Scientist: The target is the intracellular domain of an MgtE magnesium transporter from the Terrabacteria group, and the binder is a nanobody.

The target sequence is: MKGGMSMELNEKIIARLIEPADIAFLNQKQPFDLAVLYGELDEESQAYLLSLLTDESRADLLSFLNPEDAAEFLEEMEIEEQQNILSY

The starting nanobody is: QVQLVESGGGLVQAGGSLRLSCAASRRTFYAYAMAWFRQAPGKEREFVAKITVAGNTTTYGDSVKGRFTISRDNAEYLVYLQMDSLKPEDTAVYYCAAIREIYTSNSPSDVSYWGQGTQVTVSS

Computed backbone of the complex, before any changes:
């Protein structure tokens, strides 16, 4: 058995240590679970999380955010990207 | 507002070396994979190199493997492209780019933000 310490996904996101398998796992999460994870992160780590998500996952996450967080989410996007996400 | 600013372009003789720099905001630098593309006259933009936010994975276009090296300076929010053994066919405008890490095709359509570009000219 190879020794090593497993890191939780939130810890990997904060440390910027996400690997390809983690990206696949993140995009398989239910929207509620993504929203919980998102809420545990500071703004800069939230931006990193959003970079790891497909458009579908980002749209799903947006639907579960409270109005203040949803507004902040959208403020960080260009107009065309906002329109694409909101069309879901 | 995201801005990517390239610098370091210029004229260099074949066989020479040049290093490009790309300045990004802290937020972009720590949220997006950073990449270089290039566009020669009359051609489409071509992928050159990409480095992940973690800095642990680099990807190169076939035409530049072994000659170009992408790297990042986390303290200054800079991405570098070290170009060695330059050839006349490397002549192009080089663009810094930010790509969401979910994307793996390295197509220009994957790019979220483009820089203004810097000219590199390699004379024979």
């Amino acid at each position: 058995m190879k020794g090593g310490m497993s890191m939780e996904l939130n810890e990997k996101i904060i440390a910027r240590l996400i690997e390809p398998a983690d990206i696949a796992f993140l995009n398989q999460k239910q929207p509620f679970d993504l929203a919980v994870l998102y809420g545990e992160l500071d703004e800069e780590s939230q931006a990193y999380l959003l970079s790891l998500l497909t458009d579908e996952s980002r749209a799903d996450l947006l639907s579960f955010l409270n109005p203040e967080d949803a507004a902040e989410f959208l403020e960080e996007m260009e107009i065309e990207e906002q329109q694409n996400i909101l069309s879901y | 507002q995201v801005q990517l600013v390239e610098s370091g372009g210029g004229l260099v003789q074949a066989g020479g070396s040049l290093r490009l720099s790309c300045a990004a905001s802290r937020r972009t630098f720590y949220a997006y994979a950073m990449a270089w593309f290039r566009q020669a006259p009359g051609k489409e933009r071509e992928f050159v190199a990409k480095i992940t936010v973690a800095g642990n994975t680099t990807t190169y276009g076939d035409s530049v493997k072994g000659r170009f090296t992408i790297s990042r300076d986390n303290a200054e929010y800079l991405v570098y492209l070290q170009m060695d053994s330059l050839k006349p066919e490397d002549t192009a405008v080089y663009y810094c780019a930010a790509i969401r890490e979910i994307y793996t095709s390295n197509s220009p359509s994957d790019v979220s933000y483009w820089g203004q570009g810097t000219q590199v000219t390699v004379s024979s």

Where is the site?

Colleague: It is a mostly helical surface with many acidic side chains, including the target's E44, D55 and E76, around a stretch from A47 to T54. Numbering is sequential along each chain, with no antibody scheme. The structures and binding effects here all come from prediction, and none is measured.

Scientist: Each round mutates the nanobody and compares it with the reference, the best design so far. What happens to binding if we go with E101Q in CDR3?

Colleague: It is predicted to get weaker. E101 hydrogen-bonds through its backbone to the target's S51, and the glutamine variant has no reliable pose. Glutamine has the same backbone, so those bonds alone don't explain the loss.

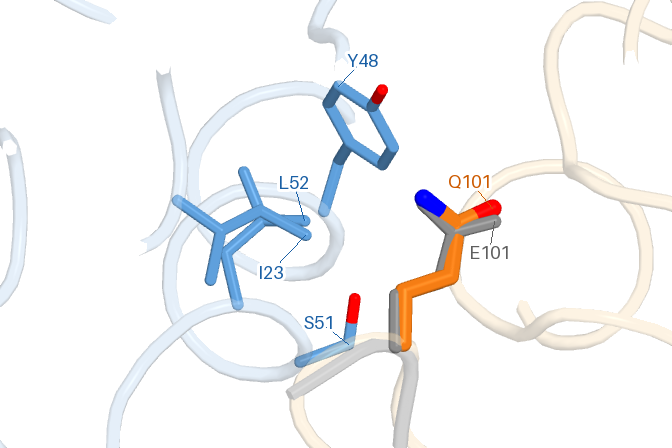
E101Q near target residues I23, Y48, S51 and L52, with the old side chain gray, the new one orange and the target's residues blue. Here and below, any dashes link polar atoms that lie close in one sampled model; the description keeps to bonds found in a majority of the models.

Scientist: Quick sanity check on Y30I in CDR1: gain, loss, or wash?

Colleague: A predicted loss. Y30 lies against the target's R16 and hydrogen-bonds to it through the backbone. Isoleucine keeps that bond, but rests against the target's E44 instead. The reason for the drop is unclear.

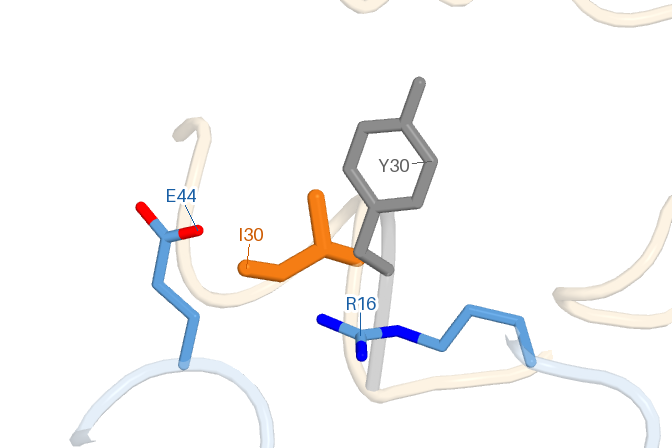
Y30I with target residues R16 and E44.

Scientist: Is E101L likely to gain or lose affinity?

Colleague: It is expected to lose a great deal. The backbone bonds to the target's S51 give way to an uncertain placement. Leucine removes both charge and polarity, which the loop may need to hold its shape.

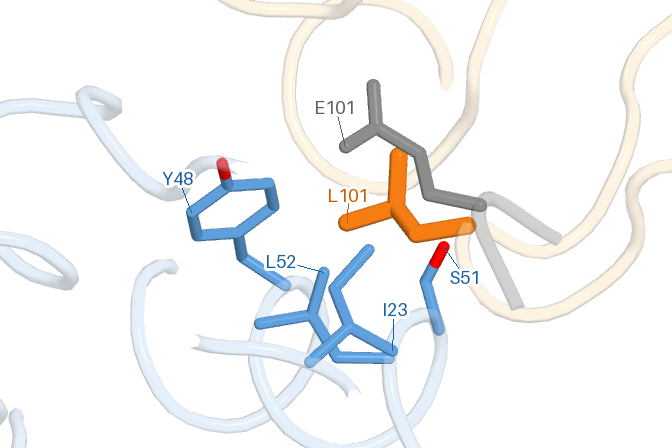
E101L laid onto the earlier design's pose, with target residues I23, Y48, S51 and L52.

Scientist: True or false: R27K in CDR1 makes the nanobody a weaker binder.

Colleague: False; predicted binding barely shifts. Arginine forms a salt bridge with the target's E76. Lysine keeps it, pairs with E43 too and touches A47. Either positive side chain seems to suit this acidic patch, and R27 stays.

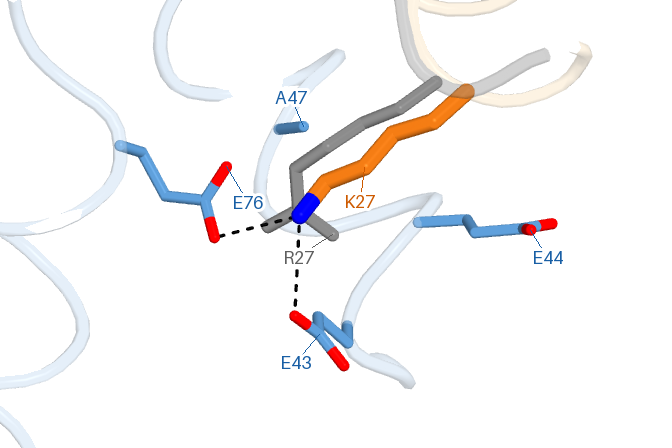
R27K with target residues E43, E44, A47 and E76.

Scientist: What does V53N in CDR2 do to binding?

Colleague: The prediction is much weaker binding. Valine nestles against the target's R16 and Y48, while the asparagine variant has no dependable pose. A polar amide is probably a poor partner for the tyrosine ring and the hydrocarbon part of the arginine.

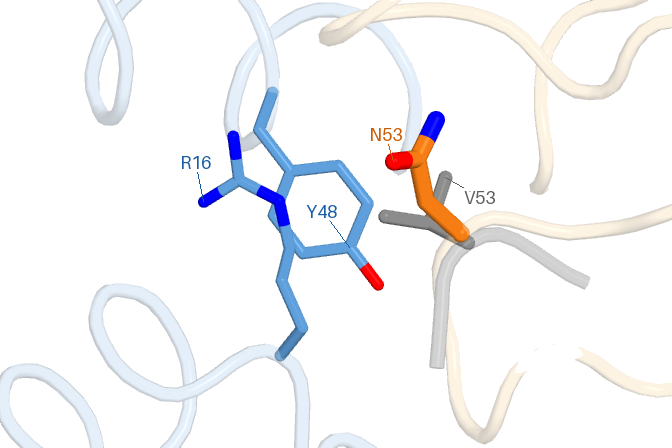
V53N with target residues R16 and Y48.

Scientist: Y32S in CDR1: gain, loss, or wash?

Colleague: A large predicted loss. Y32 only grazes the target's S51, yet with serine the nanobody cannot be placed convincingly. So light a contact doesn't account for that; perhaps the side chain's bulk supports the binding loops.

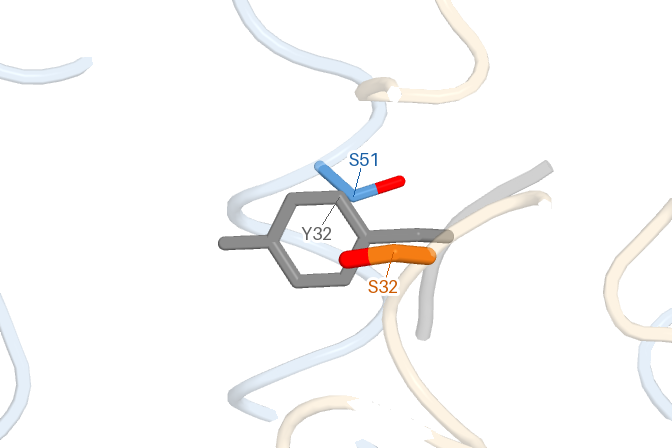
Y32S with target residue S51.

Scientist: Assess Y30L for me. Does affinity rise or fall?

Colleague: It is predicted to rise, making this the new reference. Leucine keeps the backbone bond to the target's R16 and gives up tyrosine's side-chain contact with it, so no new contact at this position explains the gain. Isoleucine branches closer to the backbone, and leucine's shape may simply suit the loop better.

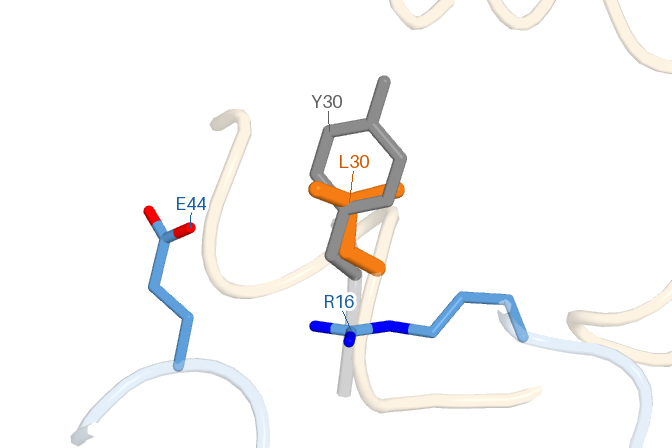
Y30L with target residues R16 and E44.

Scientist: True or false: R100H in CDR3 weakens binding.

Colleague: True, and greatly, in the prediction. R100 forms a salt bridge with the target's D55 and a hydrogen bond to the L53 backbone, despite sitting near the like-charged R58. Histidine still touches the target's S51 and R58, even hydrogen-bonding to R58, but loses the D55 and L53 links. It probably lacks the reach and charge.

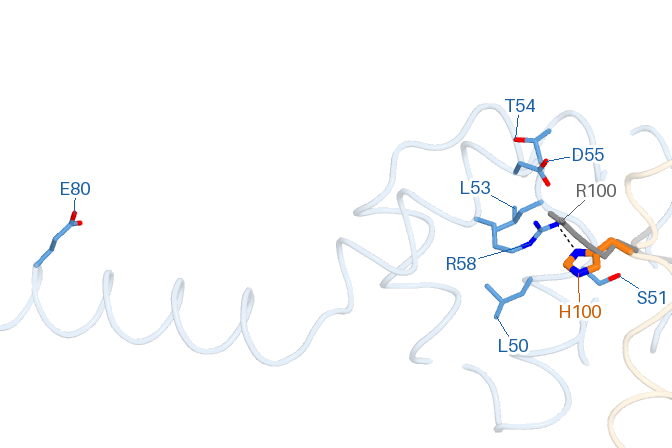
R100H with target residues including S51, L53, D55 and R58.

Scientist: What happens if we go with Y32L?

Colleague: Nothing really; computed binding is roughly unchanged. In this reference, Y32 leans on the target's E80 and hydrogen-bonds to it. Leucine just brushes the target's S51, while the nanobody's N56 gains a bond to the target's I18 backbone. Alongside the serine result, that suggests bulk matters more than the hydroxyl. Y32 stays.

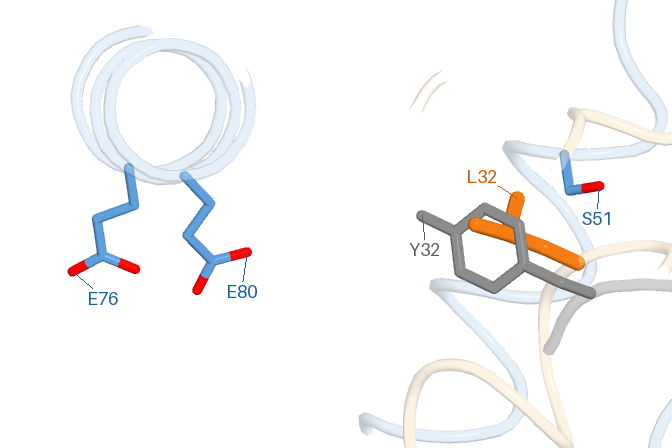
Y32L with target residues S51, E76 and E80.

Scientist: Quick check on A31Y in CDR1: gain, loss, or wash?

Colleague: A heavy loss is predicted. Alanine fits against the target's A47 and Y48, with its backbone bonded to S51. Tyrosine leaves no trustworthy pose, most likely because the ring has no room against that helix.

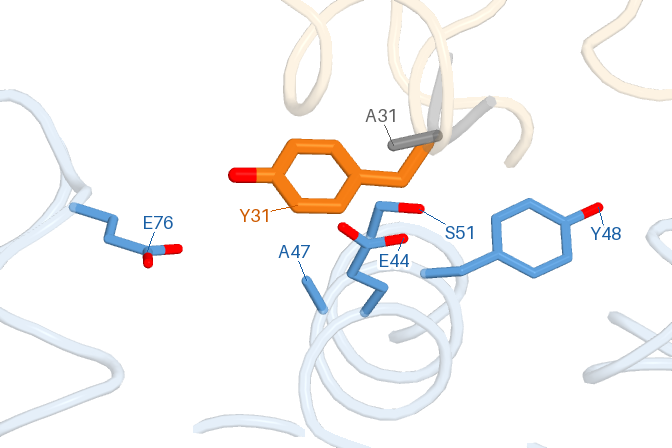
A31Y with target residues including A47, Y48 and S51.

Scientist: Would E101S be likely to gain or lose affinity?

Colleague: Likely to lose a lot, by prediction. Besides its backbone bonds to the target's S51, E101 now lies along Y48 and L52. The serine variant has no settled pose. Since glutamine and leucine also fall short, glutamate's charge and shape may both matter, although it shows no salt bridge to the target.

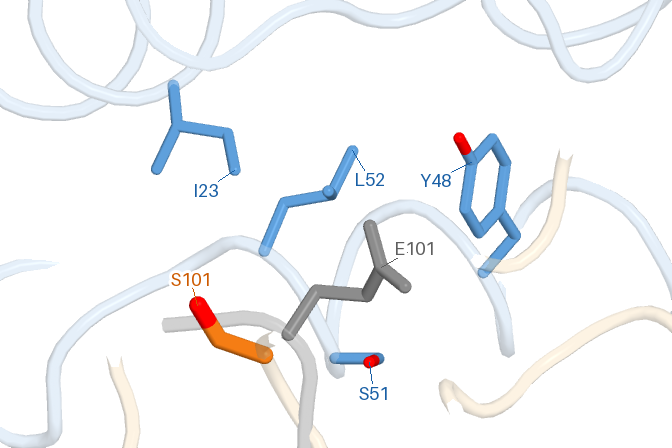
E101S laid onto the earlier design's pose, with target residues I23, Y48, S51 and L52.

Scientist: True or false: S112L in CDR3 makes it a weaker binder.

Colleague: False, it is modelled as stronger and joins Y30L in the reference. Serine hardly reaches the target's Q83, whereas leucine rests against E80, plausibly covering the hydrocarbon part of that side chain.

Other contacts rearrange. The nanobody's Y32 settles against the target's S51, and its N56 and Y103 hydrogen-bond to the target's I18 backbone and D55, respectively. Meanwhile, its R27 loses a salt bridge to the target's E43, and R100 loses its links to L53 and D55. The gain may reflect more than the leucine contact.

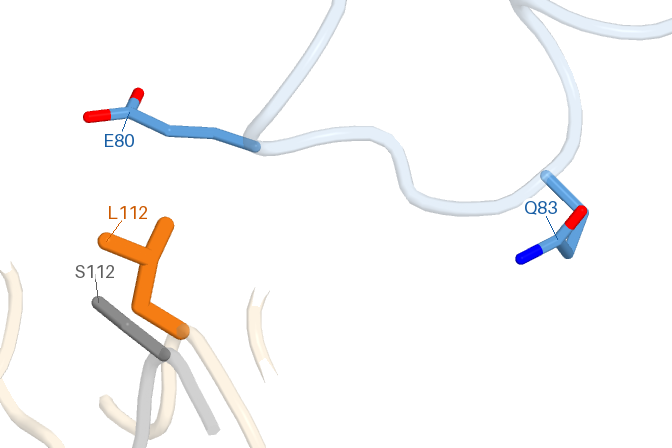
S112L with target residues E80 and Q83.

Scientist: How does binding respond to R26S in CDR1?

Colleague: It is predicted to weaken sharply. Arginine lies against the target's E44 in a salt bridge, while serine makes no lasting contact. The pose moves: the nanobody's R100 pairs with the target's E81, and its N56 lets go of I18. That suggests R26 anchors the orientation.

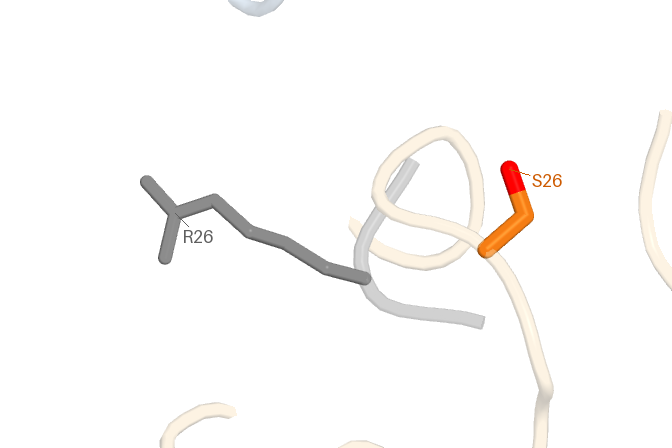
R26S, with the old binder laid onto the new pose and no target residue close enough to be drawn.

Scientist: I102V in CDR3: gain, loss, or wash?

Colleague: A predicted gain, so the reference takes it on. Valine keeps isoleucine's backbone bond to the target's S51 and its contacts with L52, L53 and T54. Elsewhere, the nanobody's R100 regains the salt bridge to the target's D55 as Y103 releases that residue. The nanobody's R27 and Y32 also come to rest on the target's I79 and E80, respectively. Being one carbon smaller may let the loop seat better.

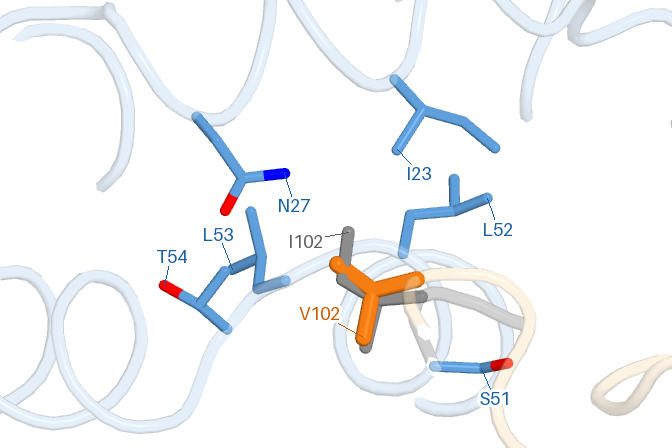
I102V with target residues including S51, L52, L53 and T54.

Scientist: Assess whether R100A is likely to gain or lose affinity.

Colleague: It is expected to lose affinity. R100 now forms salt bridges with the target's D55 and E80, and alanine keeps only the S51 contact. The nanobody's Y103 bonds to D55 again, but its R27 leaves the target's I79 and its Y32 leaves E80. Removing the charge beside the target's R58 apparently doesn't make up for this.

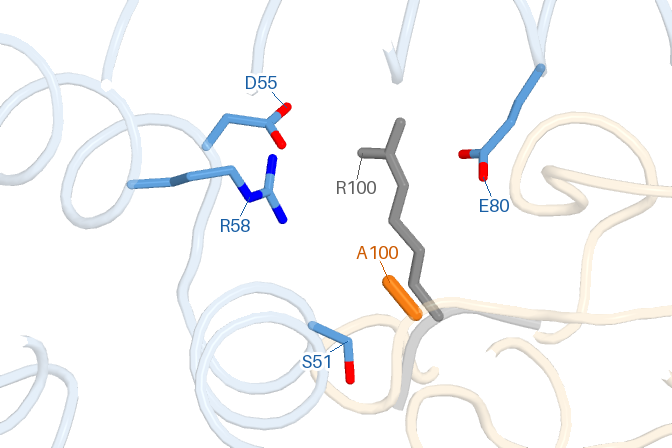
R100A with target residues S51, D55, R58 and E80.

Scientist: True or false: R100T makes it a weaker binder.

Colleague: True, the prediction is far weaker. Threonine also touches only the target's S51, giving up the D55 and E80 salt bridges. The nanobody's R27 and Y32 lose the same contacts as with alanine, and its Y103 bonds to the target's D55 backbone. The missing charge fits all the losses at this position, though the contacts don't show why threonine fares worse than alanine.

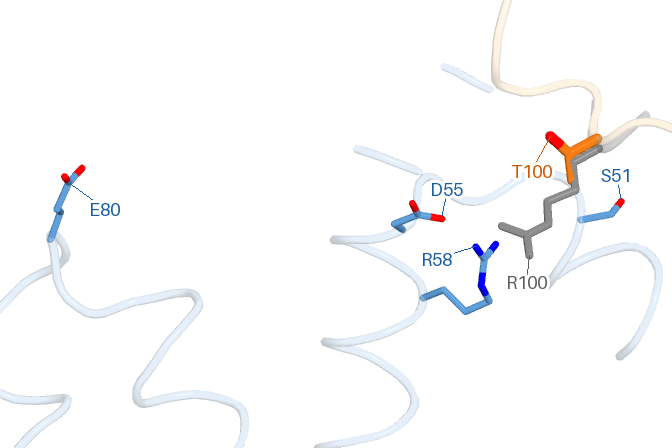
R100T with target residues S51, D55, R58 and E80.

Scientist: Which design comes out best overall?

Colleague: The one carrying Y30L, I102V and S112L. It is predicted to bind far better than the start, with a confidently modelled interface.

Its sequence is: QVQLVESGGGLVQAGGSLRLSCAASRRTFLAYAMAWFRQAPGKEREFVAKITVAGNTTTYGDSVKGRFTISRDNAEYLVYLQMDSLKPEDTAVYYCAAIREVYTSNSPSDVLYWGQGTQVTVSS

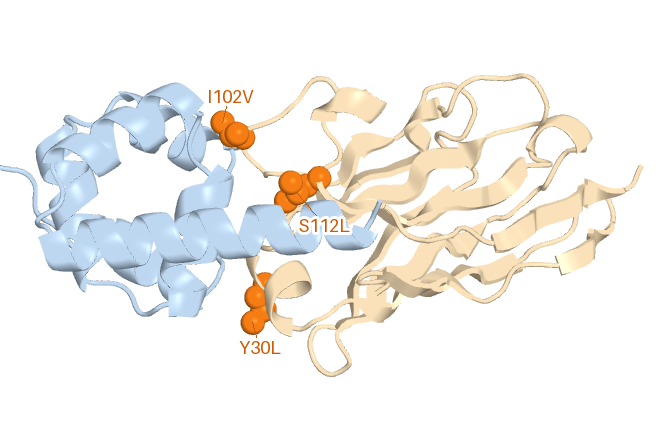
The whole final complex, with the target pale blue, the binder pale orange and side chains that differ from the start as orange spheres.

Scientist: So what does this target want from a binder?

Colleague: The predictions favor backbone hydrogen bonds to the target's S51, from nanobody positions 31, 101 and 102, with positive side chains meeting the surrounding acids. That means R26 for the target's E44, arginine or lysine at 27 for E43 and E76, and R100 for D55 and E80.

They also favor closely sized nonpolar side chains on the nanobody: leucine at 30, alanine at 31, valine at 53 and 102, and leucine at 112 against the target's E80 and N84. Position 32 seems to need bulk, and 101 does best as glutamate. The nanobody's Y113 and W114 extend the interface over the target's Q83 to Y88, though neither is tested by mutation.

The predictions argue against removing the charge at 26, 100 or 101, crowding 31, putting serine at 32 or asparagine at 53, and treating isoleucine as interchangeable with leucine at 30.